Design review of a minibinder against a Pullulanibacillus DUF3168 domain-containing protein

The site on this DUF3168 domain-containing protein from Pullulanibacillus posed a mixed chemical problem. Exposed aromatic rings lay among backbone groups, serines and aspartates, across helix, strand and loop, so a binder had to cover greasy surface while satisfying the polar atoms beside it. All structures and binding outcomes described here were computed, and none was measured.

Target sequence: MSAIVDAFNLVSSEDNPLGFNPDYVFNYFIPDKMPDGTPKEQVSVLVLLTDIQNIPGDYSSNVSHSVEGKVQIQIWYEFTDTSDYETLLRKYMEANGFYMYNSYTDKDPDIEKLYLTAKFNKNTFD

Starting binder, 83 residues: SDLARRFFGDPEVQYLYQKLMRLLIAQGSSDADRLNQMFRRLAQPGGDPEEFEDFLSSQFPNDPEARELAEAMVEQMRRLAAQ

The binder met the site mainly with helices 2 and 3. The starting design was the first lead, and each variant was made from the current lead and compared with it.

With p.Ala43Gln in place, the binder was predicted to hold the target about as before. Ala43, in helix 3, had only grazed the target's Tyr28, whereas the longer glutamine rested against it. The added contact brought no evident benefit, and alanine stayed.

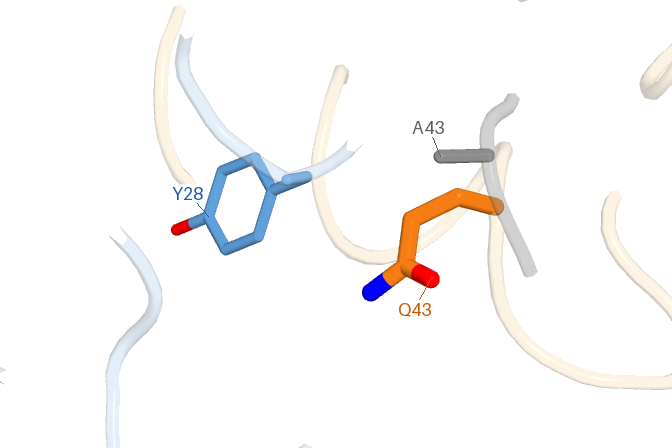
Binder p.Ala43Gln beside target Tyr28, with the old side chain gray, the new one orange and target residues blue. These views use one predicted model apiece and draw its polar contacts as dashes; the text counts only contacts that most of the models share.

Variant p.Tyr17Ser + p.Gln18Tyr + p.Arg40Tyr behaved in the model as a severely compromised binder. In the lead, binder Tyr17 lay against target Asn27, Gln18 touched target Phe8 and Phe26 and hydrogen-bonded to the Val25 backbone, and Arg40 covered target Tyr28 and formed a salt bridge with Asp51. The variant could not be placed reliably, so its contacts were unknown and no single mutation could be blamed.

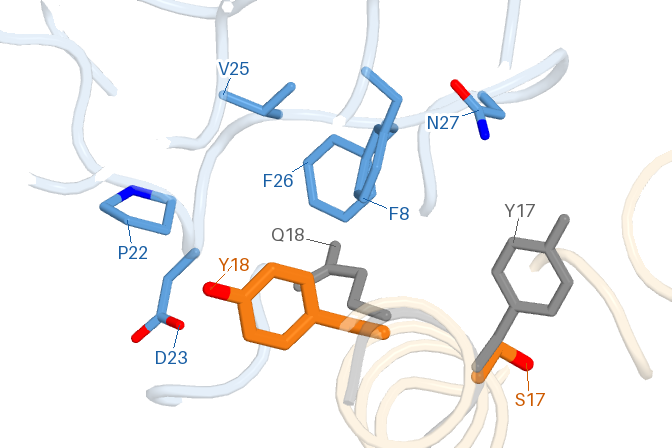
Binder p.Gln18Tyr and p.Tyr17Ser with target Phe8, Val25, Phe26 and Asn27.

For p.Tyr17Leu + p.Arg22Met + p.Asp33Phe, predicted binding was far weaker than that of the current lead. Besides replacing Tyr17, it removed binder Arg22's salt bridge to target Asp23 and binder Asp33's hydrogen bonds to target Ser2. Hydrophobic side chains cannot supply those bonds, a plausible cost, but the pose was again too uncertain to interpret.

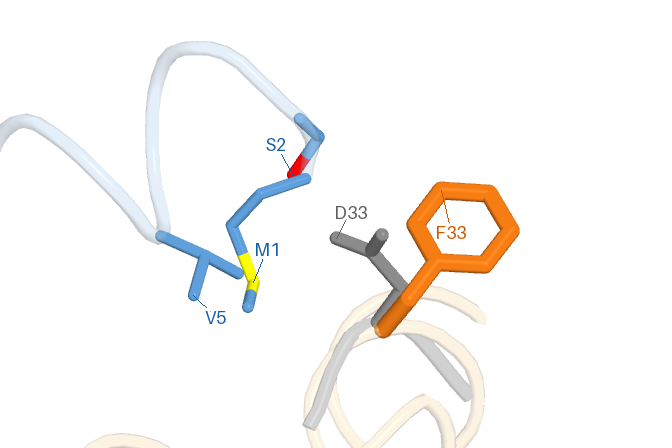
Binder p.Asp33Phe near target Met1, Ser2 and Val5, with the variant laid onto the earlier design's pose.

The bottom line on p.Gln18Asn was improved predicted binding. Shorter by one methylene, this helix 2 amide kept the contact with target Phe8 and the hydrogen bond to the Val25 backbone, while giving up Phe26. Asparagine may have made the same bond with less flexibility to lose. This variant became the current lead.

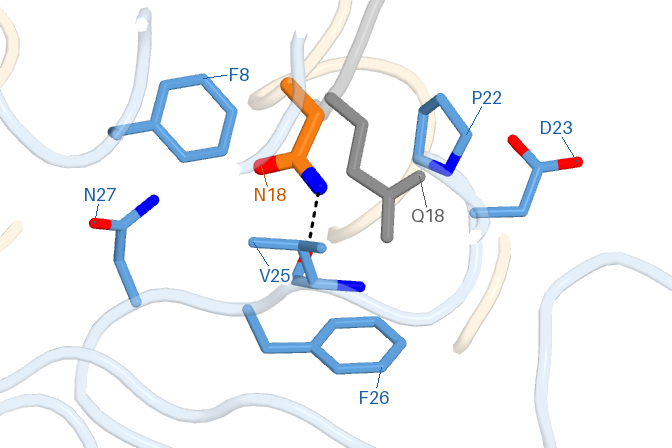
Binder p.Gln18Asn among target Phe8, Val25 and Phe26.

Once p.Phe8Leu + p.Tyr15Gly + p.Arg40Lys was introduced, the binder was expected to bind more tightly. In helix 1, binder Leu8 took over the contact with target Phe29, while Gly15 in helix 2 nearly abandoned target Pro35. Binder Lys40 preserved the Tyr28 contact and Asp51 salt bridge on the target, and also lay closely against Asp51. The gain could not be assigned to any one mutation, and all three were carried into the current lead.

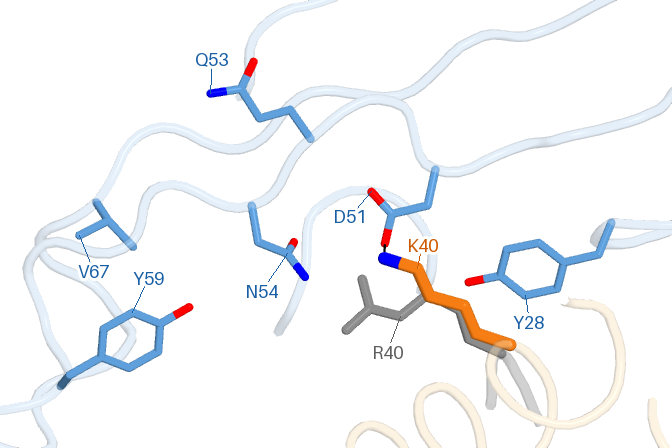
Binder p.Arg40Lys with target Tyr28 and Asp51.

Variant p.Lys40Pro was modelled as a poorer binder. Proline still touched target Tyr28 but lost Asp51, and contacts from binder Ile25 to target Met1 and from binder Ala43 to Tyr28 also disappeared. Proline offers no polar partner and may have distorted helix 3, so the loss need not have reflected charge alone.

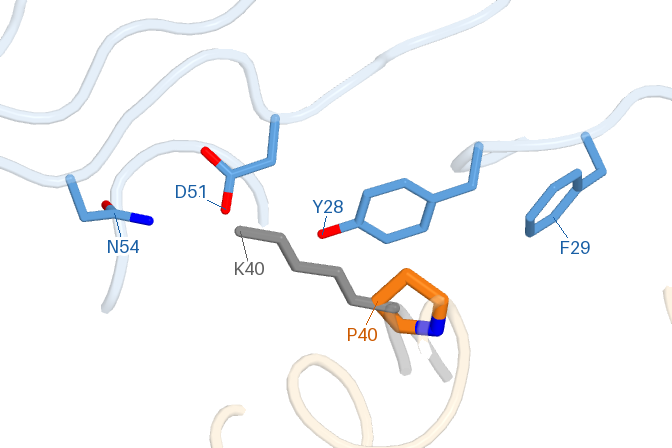
Binder p.Lys40Pro with target Tyr28 and Asp51.

Computed binding for p.Phe39Met was on par with that of the current lead. Methionine lay against target Tyr28 as phenylalanine had, suggesting that this helix 3 position did not need an aromatic ring to cover it. Phe39 was retained.

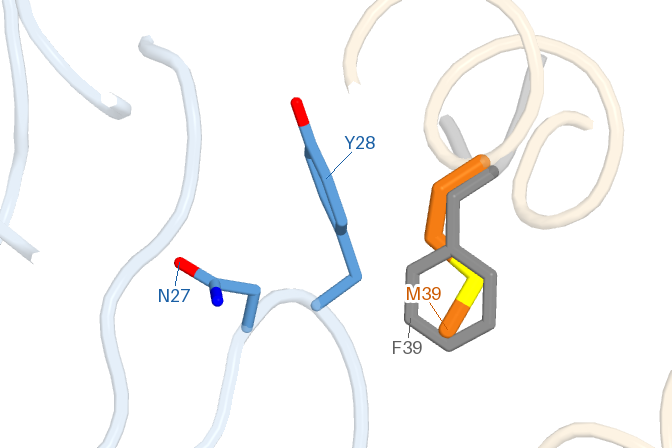
Binder p.Phe39Met beside target Asn27 and Tyr28.

The verdict on p.Arg22Phe + p.Asp33Ala + p.Phe39Trp was much poorer predicted binding. In the current lead, binder Arg22 hydrogen-bonded to the side chain and backbone of target Ser12. Phenylalanine kept touching Phe8 and Ser12 and reached Pro22, but made neither bond. Binder Ala33 lost the bonds to target Ser2, and Trp39 left target Tyr28 for Asn27, bonding to its backbone. Binder Met21, Ile25 and Ala43 also lost contacts, so the damage appeared to be spread across the interface.

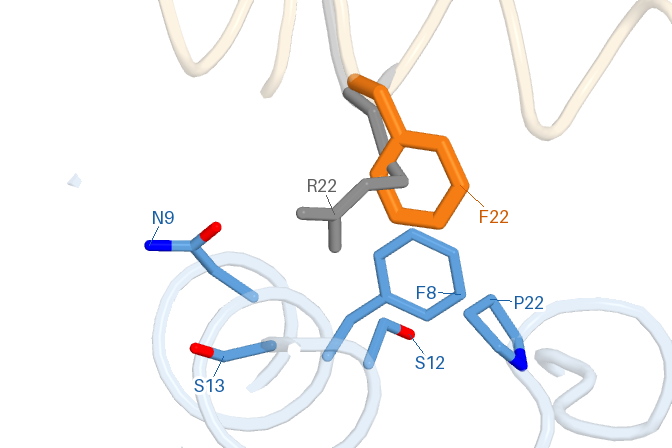
Binder p.Arg22Phe near target Phe8, Ser12 and Pro22.

With p.Asn18Trp, the binder was predicted to bind far more loosely. The indole touched target Phe8, Ser12 and Pro22 and hydrogen-bonded to the Pro22 backbone, but the bond to Val25 was gone. Broader contact did not compensate, probably because this spot suited a compact amide able to reach the strand's backbone.

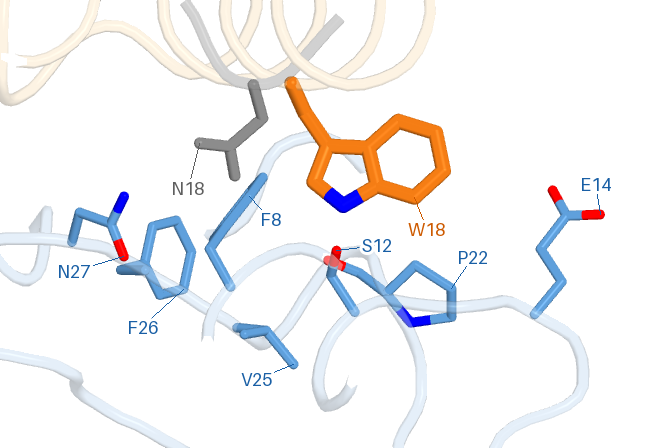
Binder p.Asn18Trp among target Phe8, Ser12, Pro22 and Val25.

Variant p.Gln14Leu came out of the modelling as a weaker binder. Leucine in helix 2 kept glutamine's contacts with target Phe26 and Pro31 but could not reproduce its hydrogen bond to the Phe29 backbone. Binder Ala43 also lost target Tyr28. Despite the hydrophobic surroundings, the polar tip of Gln14 seemed to matter.

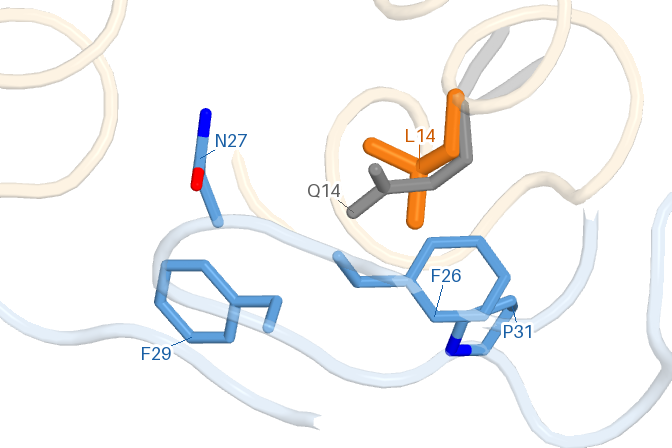
Binder p.Gln14Leu with target Phe26, Phe29 and Pro31.

For p.Leu8Tyr + p.Asn18Met + p.Arg22Leu, expected binding fell below that of the current lead. Binder Tyr8 still met target Phe29. Binder Met18 touched target Phe8 and Asp23 without bonding to Val25, and Leu22 touched target Phe8 and Ser12 without bonding to the serine. The contact from binder Ala43 to target Tyr28 lapsed too. The missing hydrogen bonds were a likely cause, although their shares could not be separated.

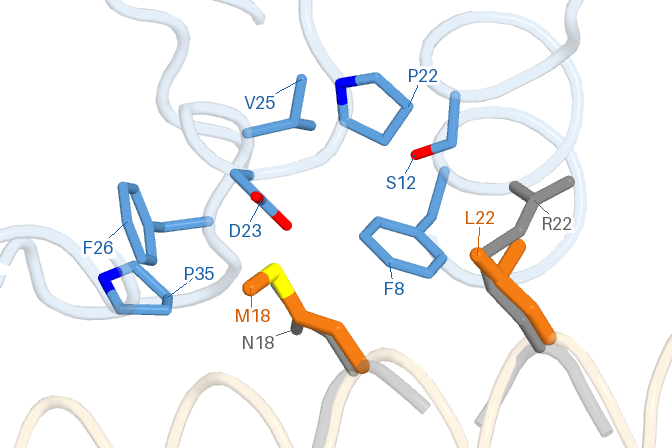
Binder p.Asn18Met and p.Arg22Leu near target Phe8, Ser12, Asp23 and Val25.

The result for p.Glu12Arg + p.Asn18Arg + p.Lys40Arg was a large drop in predicted binding. Binder position 12 had no persistent target contact either way, and Arg40 kept lysine's partners. Binder Arg18 gained a salt bridge to target Asp23 and a bond to the Pro22 backbone, but lost Val25. The resemblance to Trp18 made position 18 the main suspect, though the added positive charge at 12 or the return to Arg40 could have contributed.

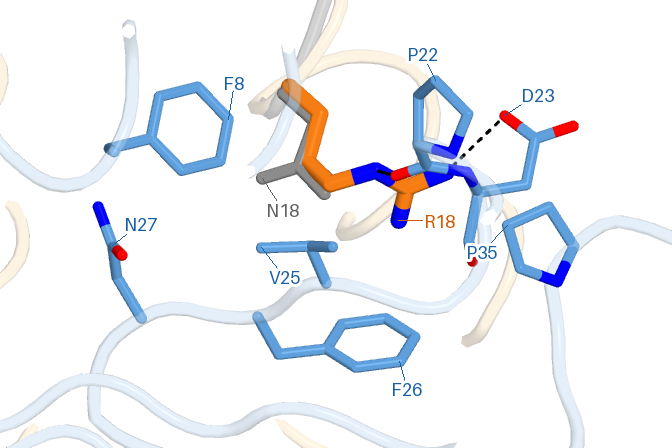
Binder p.Asn18Arg with target Phe8, Pro22, Asp23 and Val25.

Once p.Asp10Gln + p.Pro11Glu + p.Asn36Ser was made, the modelled binder held the target more loosely. Binder loop position 10 lost a faint contact with target Pro31, while Glu11, at the start of helix 2, extended proline's contact with target Lys33 to Met34 and Pro35. In helix 3, binder Asn36 had lain against target Val5 and hydrogen-bonded to Tyr28, whereas serine only brushed them. That shortened reach may have outweighed the new loop contacts.

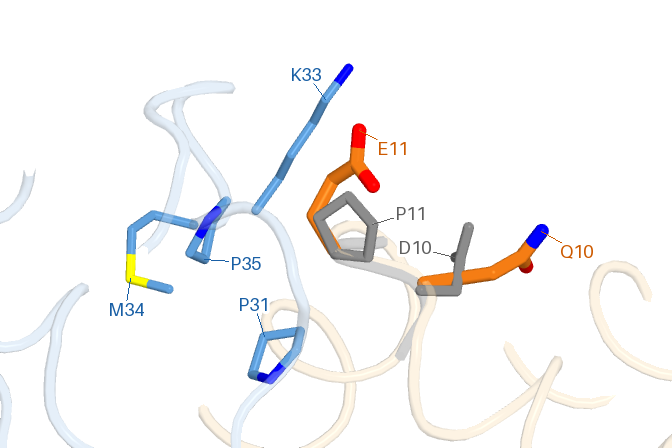
Binder p.Pro11Glu and p.Asp10Gln beside target Pro31, Lys33, Met34 and Pro35.

Variant p.Arg5Phe was predicted to be roughly equivalent to the current lead. Arginine in helix 1 had skimmed target Phe29, and phenylalanine settled against it. Further covering a ring already met by binder Leu8 apparently added little, and Arg5 stayed.

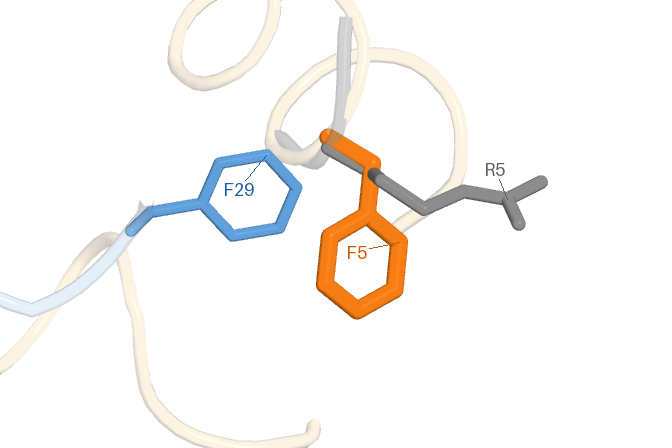
Binder p.Arg5Phe beside target Phe29.

For p.Gly9Asn + p.Pro11Arg + p.Arg22Glu, computed binding was about level with the current lead. Where glycine had made only glancing contacts, binder Asn9 met target Phe29 and hydrogen-bonded to Asp32. Binder Arg11 spread from target Lys33 to Met34, Pro35 and Gly37, bonding to the Pro35 backbone. Binder Glu22 kept target Phe8 but lost Ser12, and Ile25 gained Phe8. Gains and losses may have cancelled, and none of the mutations was kept.

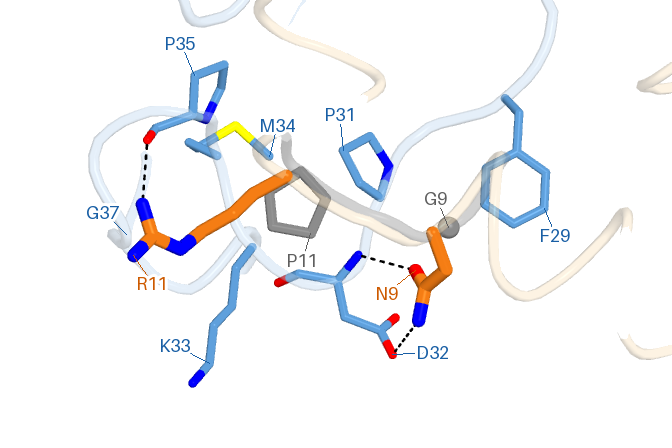
Binder p.Pro11Arg and p.Gly9Asn along target Phe29, Asp32, Lys33, Met34, Pro35 and Gly37.

The bottom line on p.Lys40Gln was essentially unchanged predicted binding. Glutamine stayed against target Tyr28 and replaced the Asp51 salt bridge with a hydrogen bond. Read alongside Pro40, this suggested that a helix-compatible polar side chain was sufficient here, even without a charge. Lys40 remained.

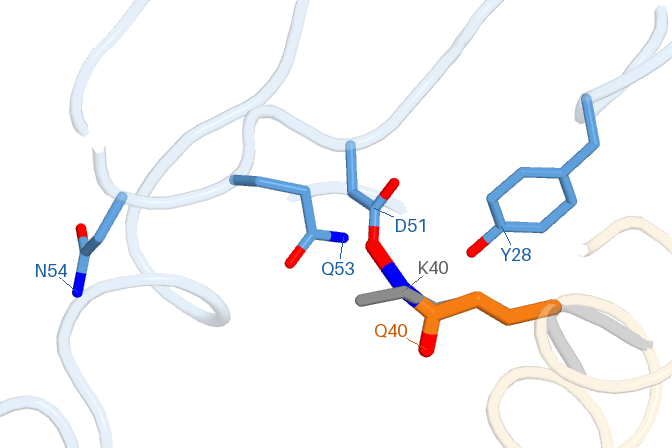
Binder p.Lys40Gln with target Tyr28 and Asp51.

The best design overall was p.Phe8Leu + p.Tyr15Gly + p.Gln18Asn + p.Arg40Lys. It was predicted to bind far better than the starting design, with a confidently modelled interface.

Final binder: SDLARRFLGDPEVQGLYNKLMRLLIAQGSSDADRLNQMFKRLAQPGGDPEEFEDFLSSQFPNDPEARELAEAMVEQMRRLAAQ

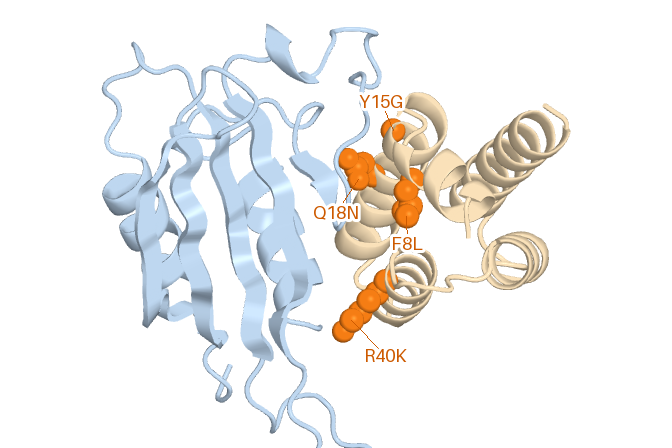
The whole final complex, with the target pale blue, the binder pale orange and side chains that differ from the start as orange spheres.

Overall, the predictions favored hydrophobic cover combined with well-placed hydrogen bonds. The clearest preferences in the binder were a compact amide at 18, reaching the target's Val25 backbone, and glutamine at 14, reaching the Phe29 backbone. Position 40 accepted lysine or glutamine against target Tyr28 and Asp51, and position 39 accepted phenylalanine or methionine. Binder Leu8 covered target Phe29, while Met21 and Ile25, never mutated, covered the target helix around Val5. Binder Asp33, Asn36 and Arg22 bonded to target Ser2, Tyr28 and Ser12 respectively and looked worth keeping, although they were changed only in combinations and Arg22 was replaceable in one.

The predictions disfavored bulky residues at binder position 18, proline at 40, and trading hydrogen-bonding side chains for purely hydrophobic ones. Extra contact at positions 5 and 43 brought no clear predicted gain.